The target is a DUF371 domain-containing protein from the TACK group.

Target sequence: MRDVIMFYGHEHIRATHPTTFEITKENYVTPRGDCIIGINSSKACYDLLPEIKSKLKADGVKVSLTIKVGEETFKVLARGSSNLLLIDKKSMVVRKSDYICPRTLAIKSTASAKDIPRSLIKLLQKKESKGLMIIEIFPLP

Starting minibinder sequence: MSPLERVERALNEAMSARDRLSDMLRYGDPSDPEFDREEYRRARRELRRKMRRLERAIRRSDISEEERRELREELRAIRRSFERMPQ

Computed backbone of the complex, before any changes:
């Protein structure tokens, strides 16, 4: 089972954050928004499919996050946690750390914004560019 | 616990401290009257402490030179990010 998030790029996306990346429903990139890789998102944490939320809330569950923009694809691996809240209505954040707040989608990520290939980020810097993030959850052994 | 795992734990602590600061700044600004400046200053001190601990762990641990180089680059990225934050 998977969930799919559609989002848009923005000319001010920098994607330089060392520990996280973020997709937001908001329509702007703030000066401090170096984690933001997508705006005008179809979903925030709150909007994820209920079954996906339930499966994410298990300690150590493996999560695949696939980012697609044009012909570029980048795969991120991360973990869920029983402590995930998944209640924020504006955004979702993927973290290399294990820090959890209402916006946290997944932890122990293999990538942050700075790790996303620059060729993919350059596509997102084009006005009205579009991307997808595909969430897939793997069963625990 | 291997030497690499010990350094990676220190890295996680620095990243978590950095993420806490980023979270405070995502929807707030230290110039705002309602911003909790005292908590923000505490969080900044905590991140500085975690970065110093991480730097020492990278320098002193029995890890490969490739591992050390990669971890130093991660620490540098966190430091640059911290230096851009409001004080």
């Amino acid at each position: 089972m998977r969930d799919v998030i559609m989002f848009y790029g923005h000319e001010h996306i920098r994607a330089t954050h060392p520990t996280t990346f973020e997709i937001t429903k908001e329509n702007y990139v703030t000066p401090r928004g170096d984690c933001i890789i997508g705006i005008n998102s179809s979903k925030a944490c709150y909007d994820l499919l209920p079954e996906i939320k339930s499966k994410l809330k298990a300690d150590g569950v493996k999560v695949s996050l696939t980012i697609k923009v044009g012909e570029e694809t980048f795969k991120v691996l991360a973990r869920g946690s029983s402590n995930l809240l998944l209640i924020d209505k504006k955004s979702m954040v993927v973290r290399k750390s294990d820090y959890i707040c209402p916006r946290t989608l997944a932890i122990k990520s293999t990538a942050s914004a700075k790790d996303i290939p620059r060729s993919l980020i350059k596509l997102l810097q084009k006005k009205e560019s579009k991307g997808l993030m595909i969430i897939e959850i793997f069963p625990l052994p | 616990m291997s030497p690499l795992e010990r350094v990676e734990r220190a890295l996680n602590e620095a990243m978590s401290a950095r993420d806490r600061l980023s979270d405070m700044l995502r929807y707030g600004d230290p110039s705002d009257p309602e911003f909790d400046r005292e908590e923000y200053r505490r969080a900044r001190r905590e991140l500085r402490r975690k970065m110093r601990r991480l730097e020492r762990a990278i320098r002193r641990s029995d890890i490969s030179e490739e591992e050390r180089r990669e971890l130093r680059e991660e620490l540098r990225a966190i430091r640059r990010s911290f230096e851009r934050m409001p004080q």

All structures and the effects of all swaps are computed predictions, not measurements.

## Design 1: position 20

The first swap takes binder arginine 20 to phenylalanine, in helix 1, where the arginine lies against target Tyr99. Once it is introduced, the predicted interaction strengthens greatly, and this design becomes the baseline.

Phe20 meets the same tyrosine, and an aromatic ring probably suits that surface better than a flexible, charged chain. Elsewhere, binder Arg18 reaches target Pro18 and binder Tyr27 hydrogen-bonds to target Glu22, while binder Asp29 loses its salt bridge to target Arg32.

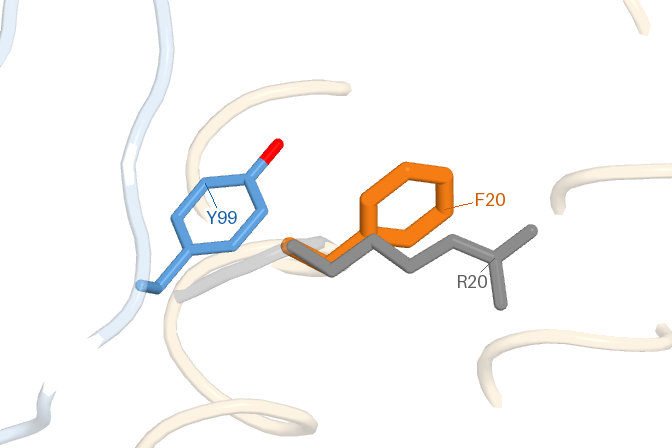
Arginine 20 to phenylalanine beside target Tyr99, with the old side chain gray, the new one orange and the target blue. These views use one predicted model apiece and draw its polar contacts as dashes; the text goes by what most predictions agree on, which may be fewer bonds.

## Design 2: positions 18 and 34

This design changes arginine 18 to tyrosine and glutamate 34 to glycine. Arg18, in helix 1, hydrogen-bonds to target His17 and touches Pro18, while Glu34, in a loop, has no lasting target contact. The predicted verdict is an improved binder, and both swaps join Phe20 in the baseline.

Tyr18 lies across target His17, Pro18 and Thr19, and Gly34 makes no steady contact. Broader coverage of this target loop is the likely benefit, though the two swaps are not tested separately.

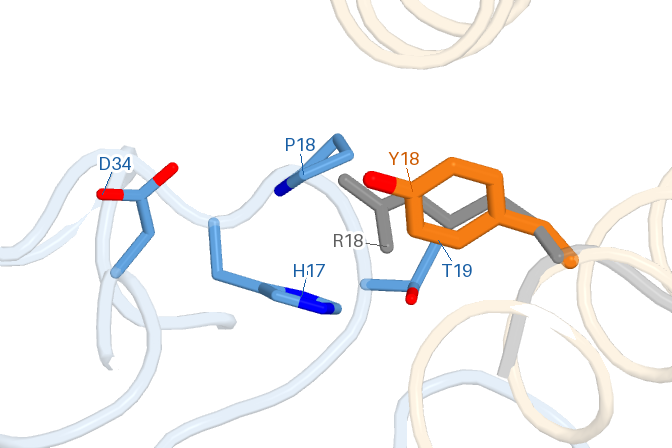
Arginine 18 to tyrosine, with target His17, Pro18, Thr19 and Asp34.

## Design 3: position 19

Next comes aspartate 19 to isoleucine. From helix 1, the aspartate hydrogen-bonds to target Thr19 and Ser97, forms a salt bridge with Arg95 and rests against Tyr99. Predicted affinity after the swap stands far below that of the baseline, so Asp19 stays.

The variant cannot be placed on the target with confidence. Isoleucine offers neither charge nor side-chain hydrogen bonds, and presumably leaves this polar site unsatisfied.

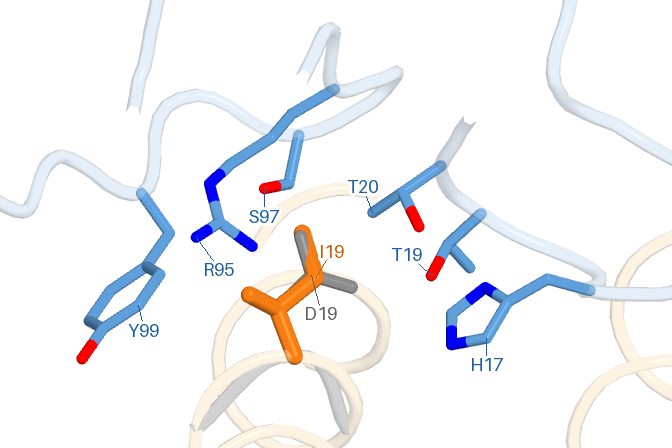
Aspartate 19 to isoleucine, laid onto the baseline pose, with target Thr19, Arg95, Ser97 and Tyr99.

## Design 4: positions 12 and 77

Here asparagine 12 to lysine, in helix 1, accompanies alanine 77 to tryptophan, in helix 3. Asn12 hydrogen-bonds to the backbone and side chain of target Asp98, and Ala77 touches target Lys114. Relative to the baseline, the pair hardly alters the modelled association, and neither swap is kept.

Lys12 leans on target Lys96, and the hydrogen bonds to Asp98 disappear, including that from binder Ser16. Trp77 spans target Thr16 and Lys114, and its larger surface may offset the loss.

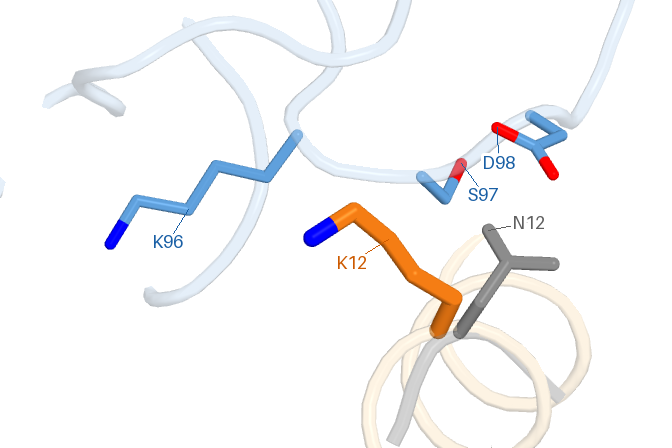
Asparagine 12 to lysine, with target Lys96, Ser97 and Asp98.

## Design 5: positions 19 and 74

The swaps are aspartate 19 to glycine and glutamate 74 to lysine. Asp19 bonds with target Thr19, Ser97 and Arg95, while Glu74, in helix 3, pairs with target Lys96 and Lys114. Together, they push predicted binding sharply downward, and the baseline holds.

Gly19 only grazes target Arg95 and Tyr99, Lys74 finds no steady partner, and binder Tyr18 loses contact with target Thr19. Both swaps could contribute, since glycine removes a polar network and favors helices poorly, while lysine brings positive charge toward other lysines.

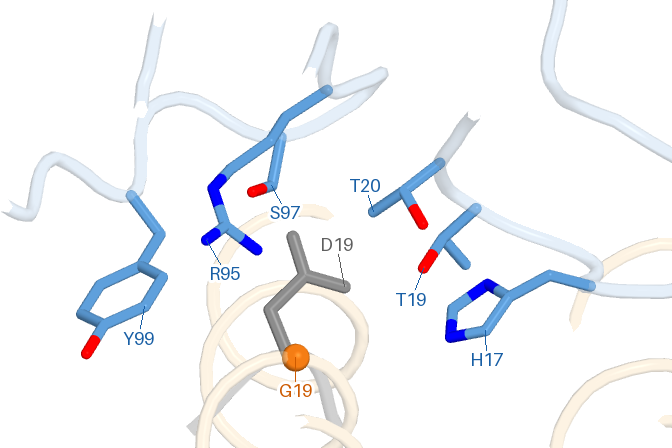
Aspartate 19 to glycine, with target Thr19, Arg95, Ser97 and Tyr99.

## Design 6: position 29

Changing aspartate 29 to glutamate lengthens a binder loop residue that forms a salt bridge with target Arg32. Once the swap is made, the predicted interaction persists essentially unaltered, and Asp29 is retained.

Glu29 keeps the bridge and also lies against the arginine. This loop apparently accommodates an acid of either length.

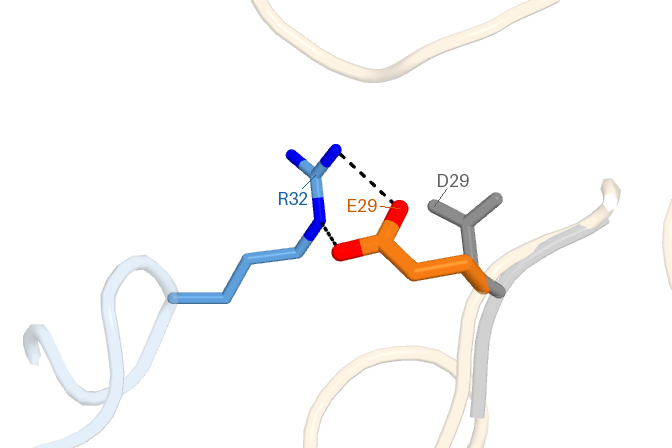
Aspartate 29 to glutamate, with target Arg32.

## Design 7: positions 15 and 29

Methionine 15 to glutamate is now combined with aspartate 29 to glutamate. Met15, in helix 1, sits against target Thr19, Lys96 and Ser97, and Asp29 pairs with target Arg32. The computed verdict is an equivalent binder, leaving the baseline as it is.

Glu15 still touches Thr19 and Ser97 but not Lys96. Glu29 preserves its salt bridge, although binder Leu25 slips away from Arg32. Since Glu29 alone is neutral, methionine's contact with Lys96 seems dispensable.

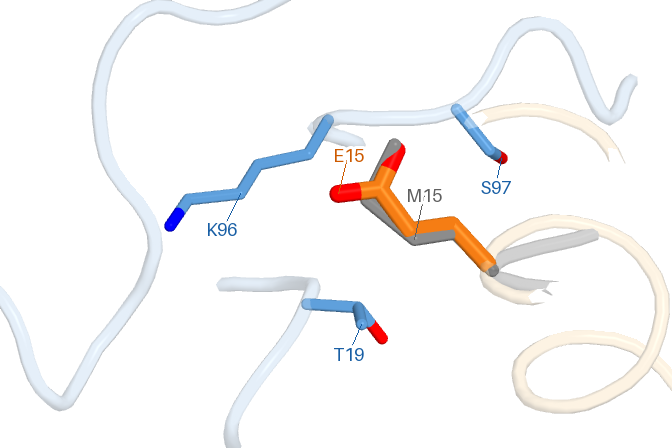
Methionine 15 to glutamate, with target Thr19, Lys96 and Ser97.

## Design 8: position 19

A single swap, aspartate 19 to alanine, replaces the side chain that bonds with target Thr19, Ser97 and Arg95. Expected affinity falls far below that of the baseline, and the swap is rejected.

Ala19 touches only target Tyr99, and binder Tyr18 again loses target Thr19. Alanine is small and favors helices, so bulk or helix disruption is an unlikely cause. The missing carboxylate best explains what the alanine, glycine and isoleucine variants have in common.

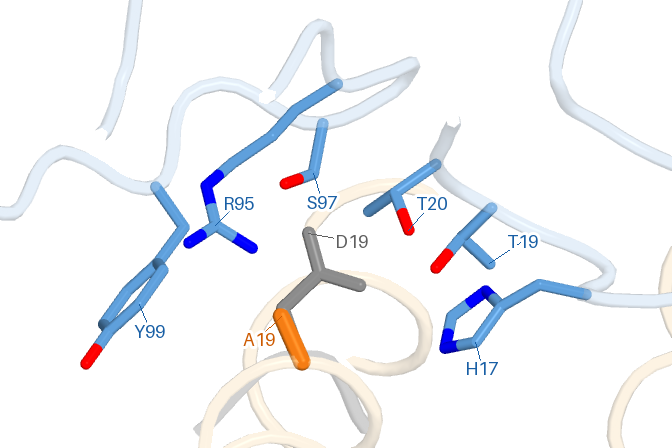
Aspartate 19 to alanine, with target Thr19, Arg95, Ser97 and Tyr99.

## Design 9: position 26

This design takes arginine 26 to lysine in helix 1. The arginine bridges to target Glu22 and Glu26 but lies near the like charge of target Arg103. Compared with the baseline, the modelled association is about the same, and Arg26 remains.

Lys26 keeps the Glu22 bridge, gives up Glu26, avoids Arg103 and settles against target Cys35 and Ile36. Binder Tyr27 gains a hydrogen bond to Glu22, while binder Asp29 loses its salt bridge. These gains and losses plausibly cancel.

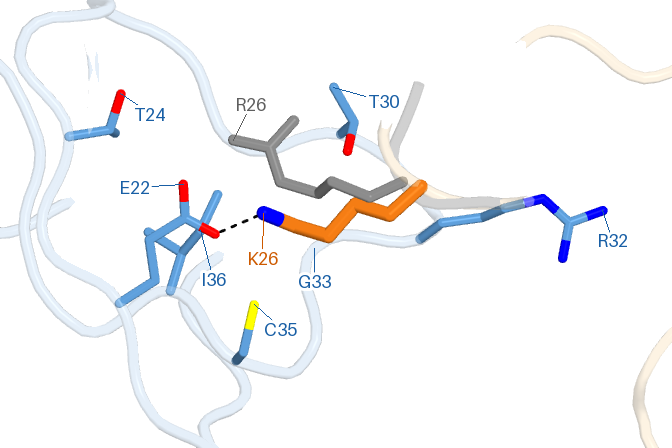
Arginine 26 to lysine, with target Glu22, Cys35 and Ile36.

## Design 10: positions 15 and 16

Two neighbors in helix 1 change, methionine 15 to isoleucine and serine 16 to histidine. Met15 contacts target Thr19, Lys96 and Ser97, and Ser16 hydrogen-bonds to target Asp98. The swaps push predicted binding downward, and neither is carried forward.

Ile15 loses Lys96, while His16 keeps a bond to Asp98 and adds contact with target Tyr99. Binder Glu74 loses its bridge to target Lys114. Glu15 also lacks the Lys96 contact, at no evident cost, so the contacts give no clear explanation.

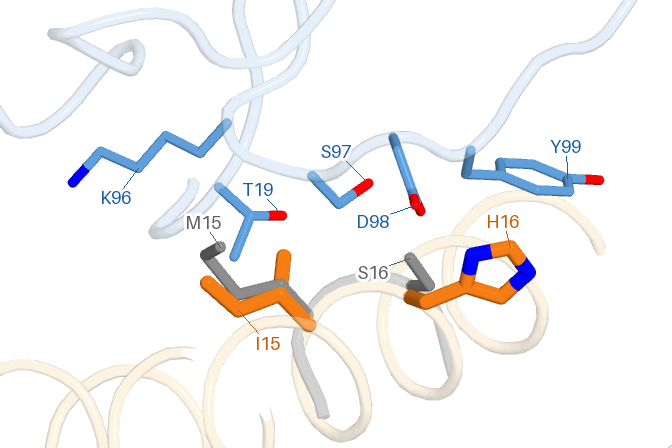
Methionine 15 to isoleucine and serine 16 to histidine, with target Thr19 and Lys96 through Tyr99.

## Design 11: positions 12 and 77

Asparagine 12 to lysine returns, this time with alanine 77 to isoleucine. The original residues engage target Asp98 and Lys114, respectively. Once both swaps are introduced, the predicted interaction weakens, and the baseline is unchanged.

Lys12 touches target Ser97, and Ile77 touches target Pro18 and Lys114. The Asp98 hydrogen bonds vanish as in design 4, but now binder Glu74 also loses its salt bridges. That further loss may explain why Lys12 fares worse with isoleucine than with tryptophan.

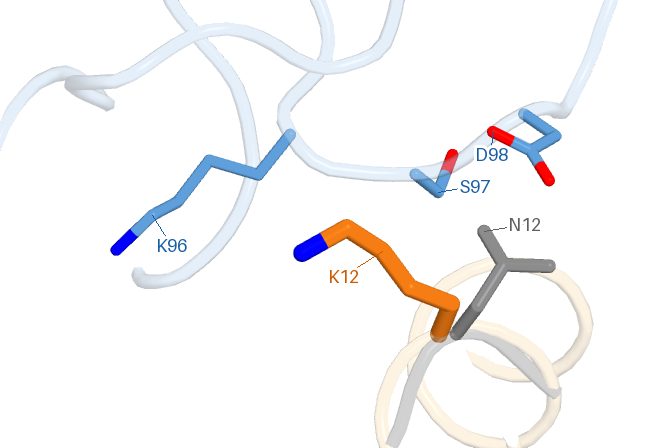
Asparagine 12 to lysine, with target Lys96, Ser97 and Asp98.

## Design 12: position 77

Alanine 77 to leucine enlarges the helix 3 residue that touches target Lys114. The predicted verdict is a comparable binder, so Ala77 stays.

Leu77 meets the same lysine. Binder Glu74 loses its bridge to that residue, while binder Arg26 gains contact with target Ile36. There seems to be room for a larger side chain at position 77, but little reward.

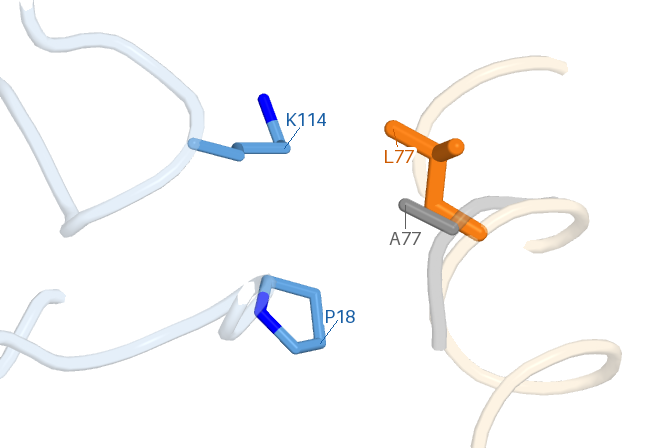
Alanine 77 to leucine, with target Pro18 and Lys114.

## Design 13: positions 23 and 26

Both swaps lie in helix 1: aspartate 23 to arginine and arginine 26 to glutamine. Asp23 forms salt bridges with target Arg95 and Arg103, and Arg26 with target Glu22 and Glu26. Computed affinity stands far below that of the baseline, and both swaps are dropped.

No reliable bound arrangement emerges. Arg23 would face target arginines that probably repel it, and neutral Gln26 cannot form salt bridges. Their separate shares of the loss are unknown.

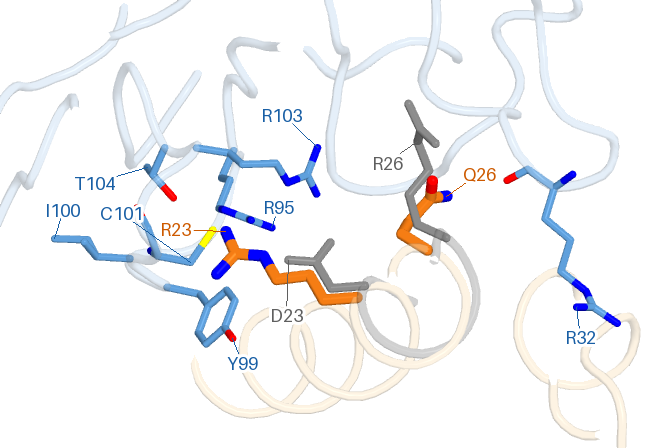
Aspartate 23 to arginine and arginine 26 to glutamine, laid onto the baseline pose, with target Arg32, Arg95, Tyr99 and Arg103.

## Design 14: positions 16 and 84

Serine 16 to phenylalanine is paired with arginine 84 to lysine. Ser16 hydrogen-bonds to target Asp98, while Arg84, in helix 3, has no persistent target contact in the baseline. Relative to that design, the predicted association barely changes, and neither swap is adopted.

Phe16 rests on target Asp98 and Tyr99, and Lys84 remains unengaged. Packing by the ring may compensate for the lost hydrogen bond, which suggests that bulk at position 16 does not by itself explain design 10.

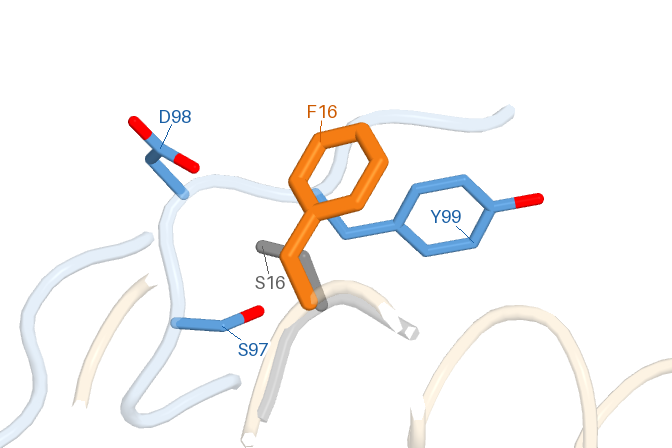
Serine 16 to phenylalanine, with target Ser97, Asp98 and Tyr99.

## Design 15: positions 22 and 25

This design changes serine 22 to tyrosine and leucine 25 to glutamate, both in helix 1. Ser22 hydrogen-bonds to target His17, and Leu25 lies against target Arg32. On balance, predicted binding moves neither up nor down, and the baseline stands.

Tyr22 contacts target His17 and Cys35 and hydrogen-bonds to the backbone of Arg32 and Asp34. Glu25 adds a salt bridge to Arg32. However, binder Arg26 loses its bridge to target Glu26 and binder Tyr27 its hydrogen bond to target Arg103, so the new contacts may merely replace old ones.

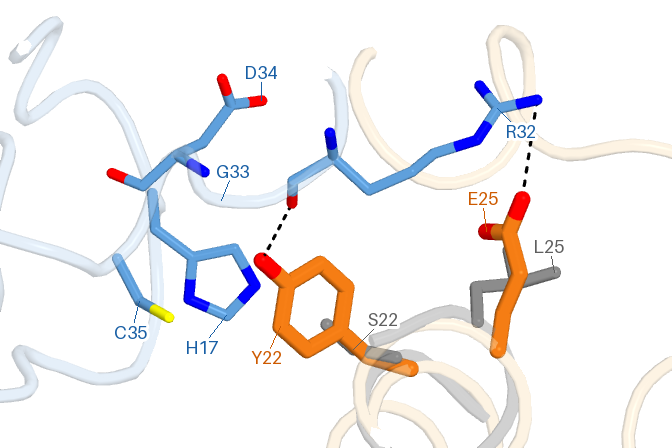
Serine 22 to tyrosine and leucine 25 to glutamate, with target His17, Arg32, Asp34 and Cys35.

## Design 16: positions 23 and 86

The swaps are aspartate 23 to alanine and proline 86 to glutamine. Asp23 pairs with target Arg95 and Arg103, and Pro86, in the binder's tail, touches target Arg32. Once they are introduced, the predicted interaction weakens greatly, and neither is kept.

The binder's placement is too uncertain to assign contacts. Loss of the Asp23 salt bridges is a likely cause shared with design 13, although neither design changes that residue alone.

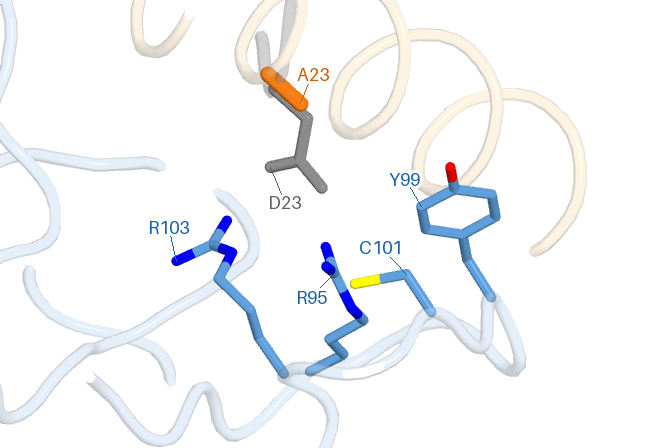
Aspartate 23 to alanine, laid onto the baseline pose, with target Arg95, Tyr99, Cys101 and Arg103.

## What the predictions favor

Design 2 is the best overall. It carries Tyr18, Phe20 and Gly34, and its predicted binding is far better than that of the start.

Final sequence: MSPLERVERALNEAMSAYDFLSDMLRYGDPSDPGFDREEYRRARRELRRKMRRLERAIRRSDISEEERRELREELRAIRRSFERMPQ

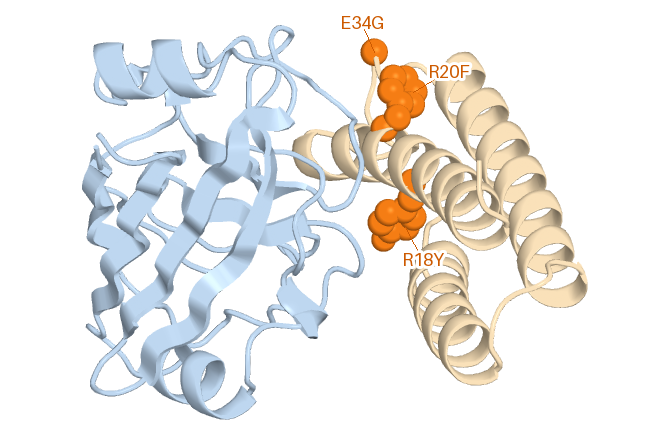
The final complex, with the target pale blue, the binder pale orange and side chains that differ from the start as orange spheres.

The predictions favor an interface carried by binder helix 1, with acids facing the target's arginines. Asp19 has the clearest support, linking target Arg95, Thr19 and Ser97. Asp23, paired with target Arg95 and Arg103, appears similarly important, though its evidence comes from combined swaps. Aromatic rings are favored beside these acids: phenylalanine at binder position 20 against target Tyr99, and probably tyrosine at position 18 across target His17 to Thr19.

Other binder positions are more permissive. Designs with Glu15, Phe16, Tyr22 with Glu25, Lys26, Glu29 or Leu77 are predicted to match the baseline, so extra contacts alone promise no gain. The predictions argue most strongly against removing the acid at position 19 or 23. They also disfavor Ile15 with His16, and Lys12 with Ile77, a pairing that gives up both the hydrogen bonds to target Asp98 and the salt bridges of binder Glu74.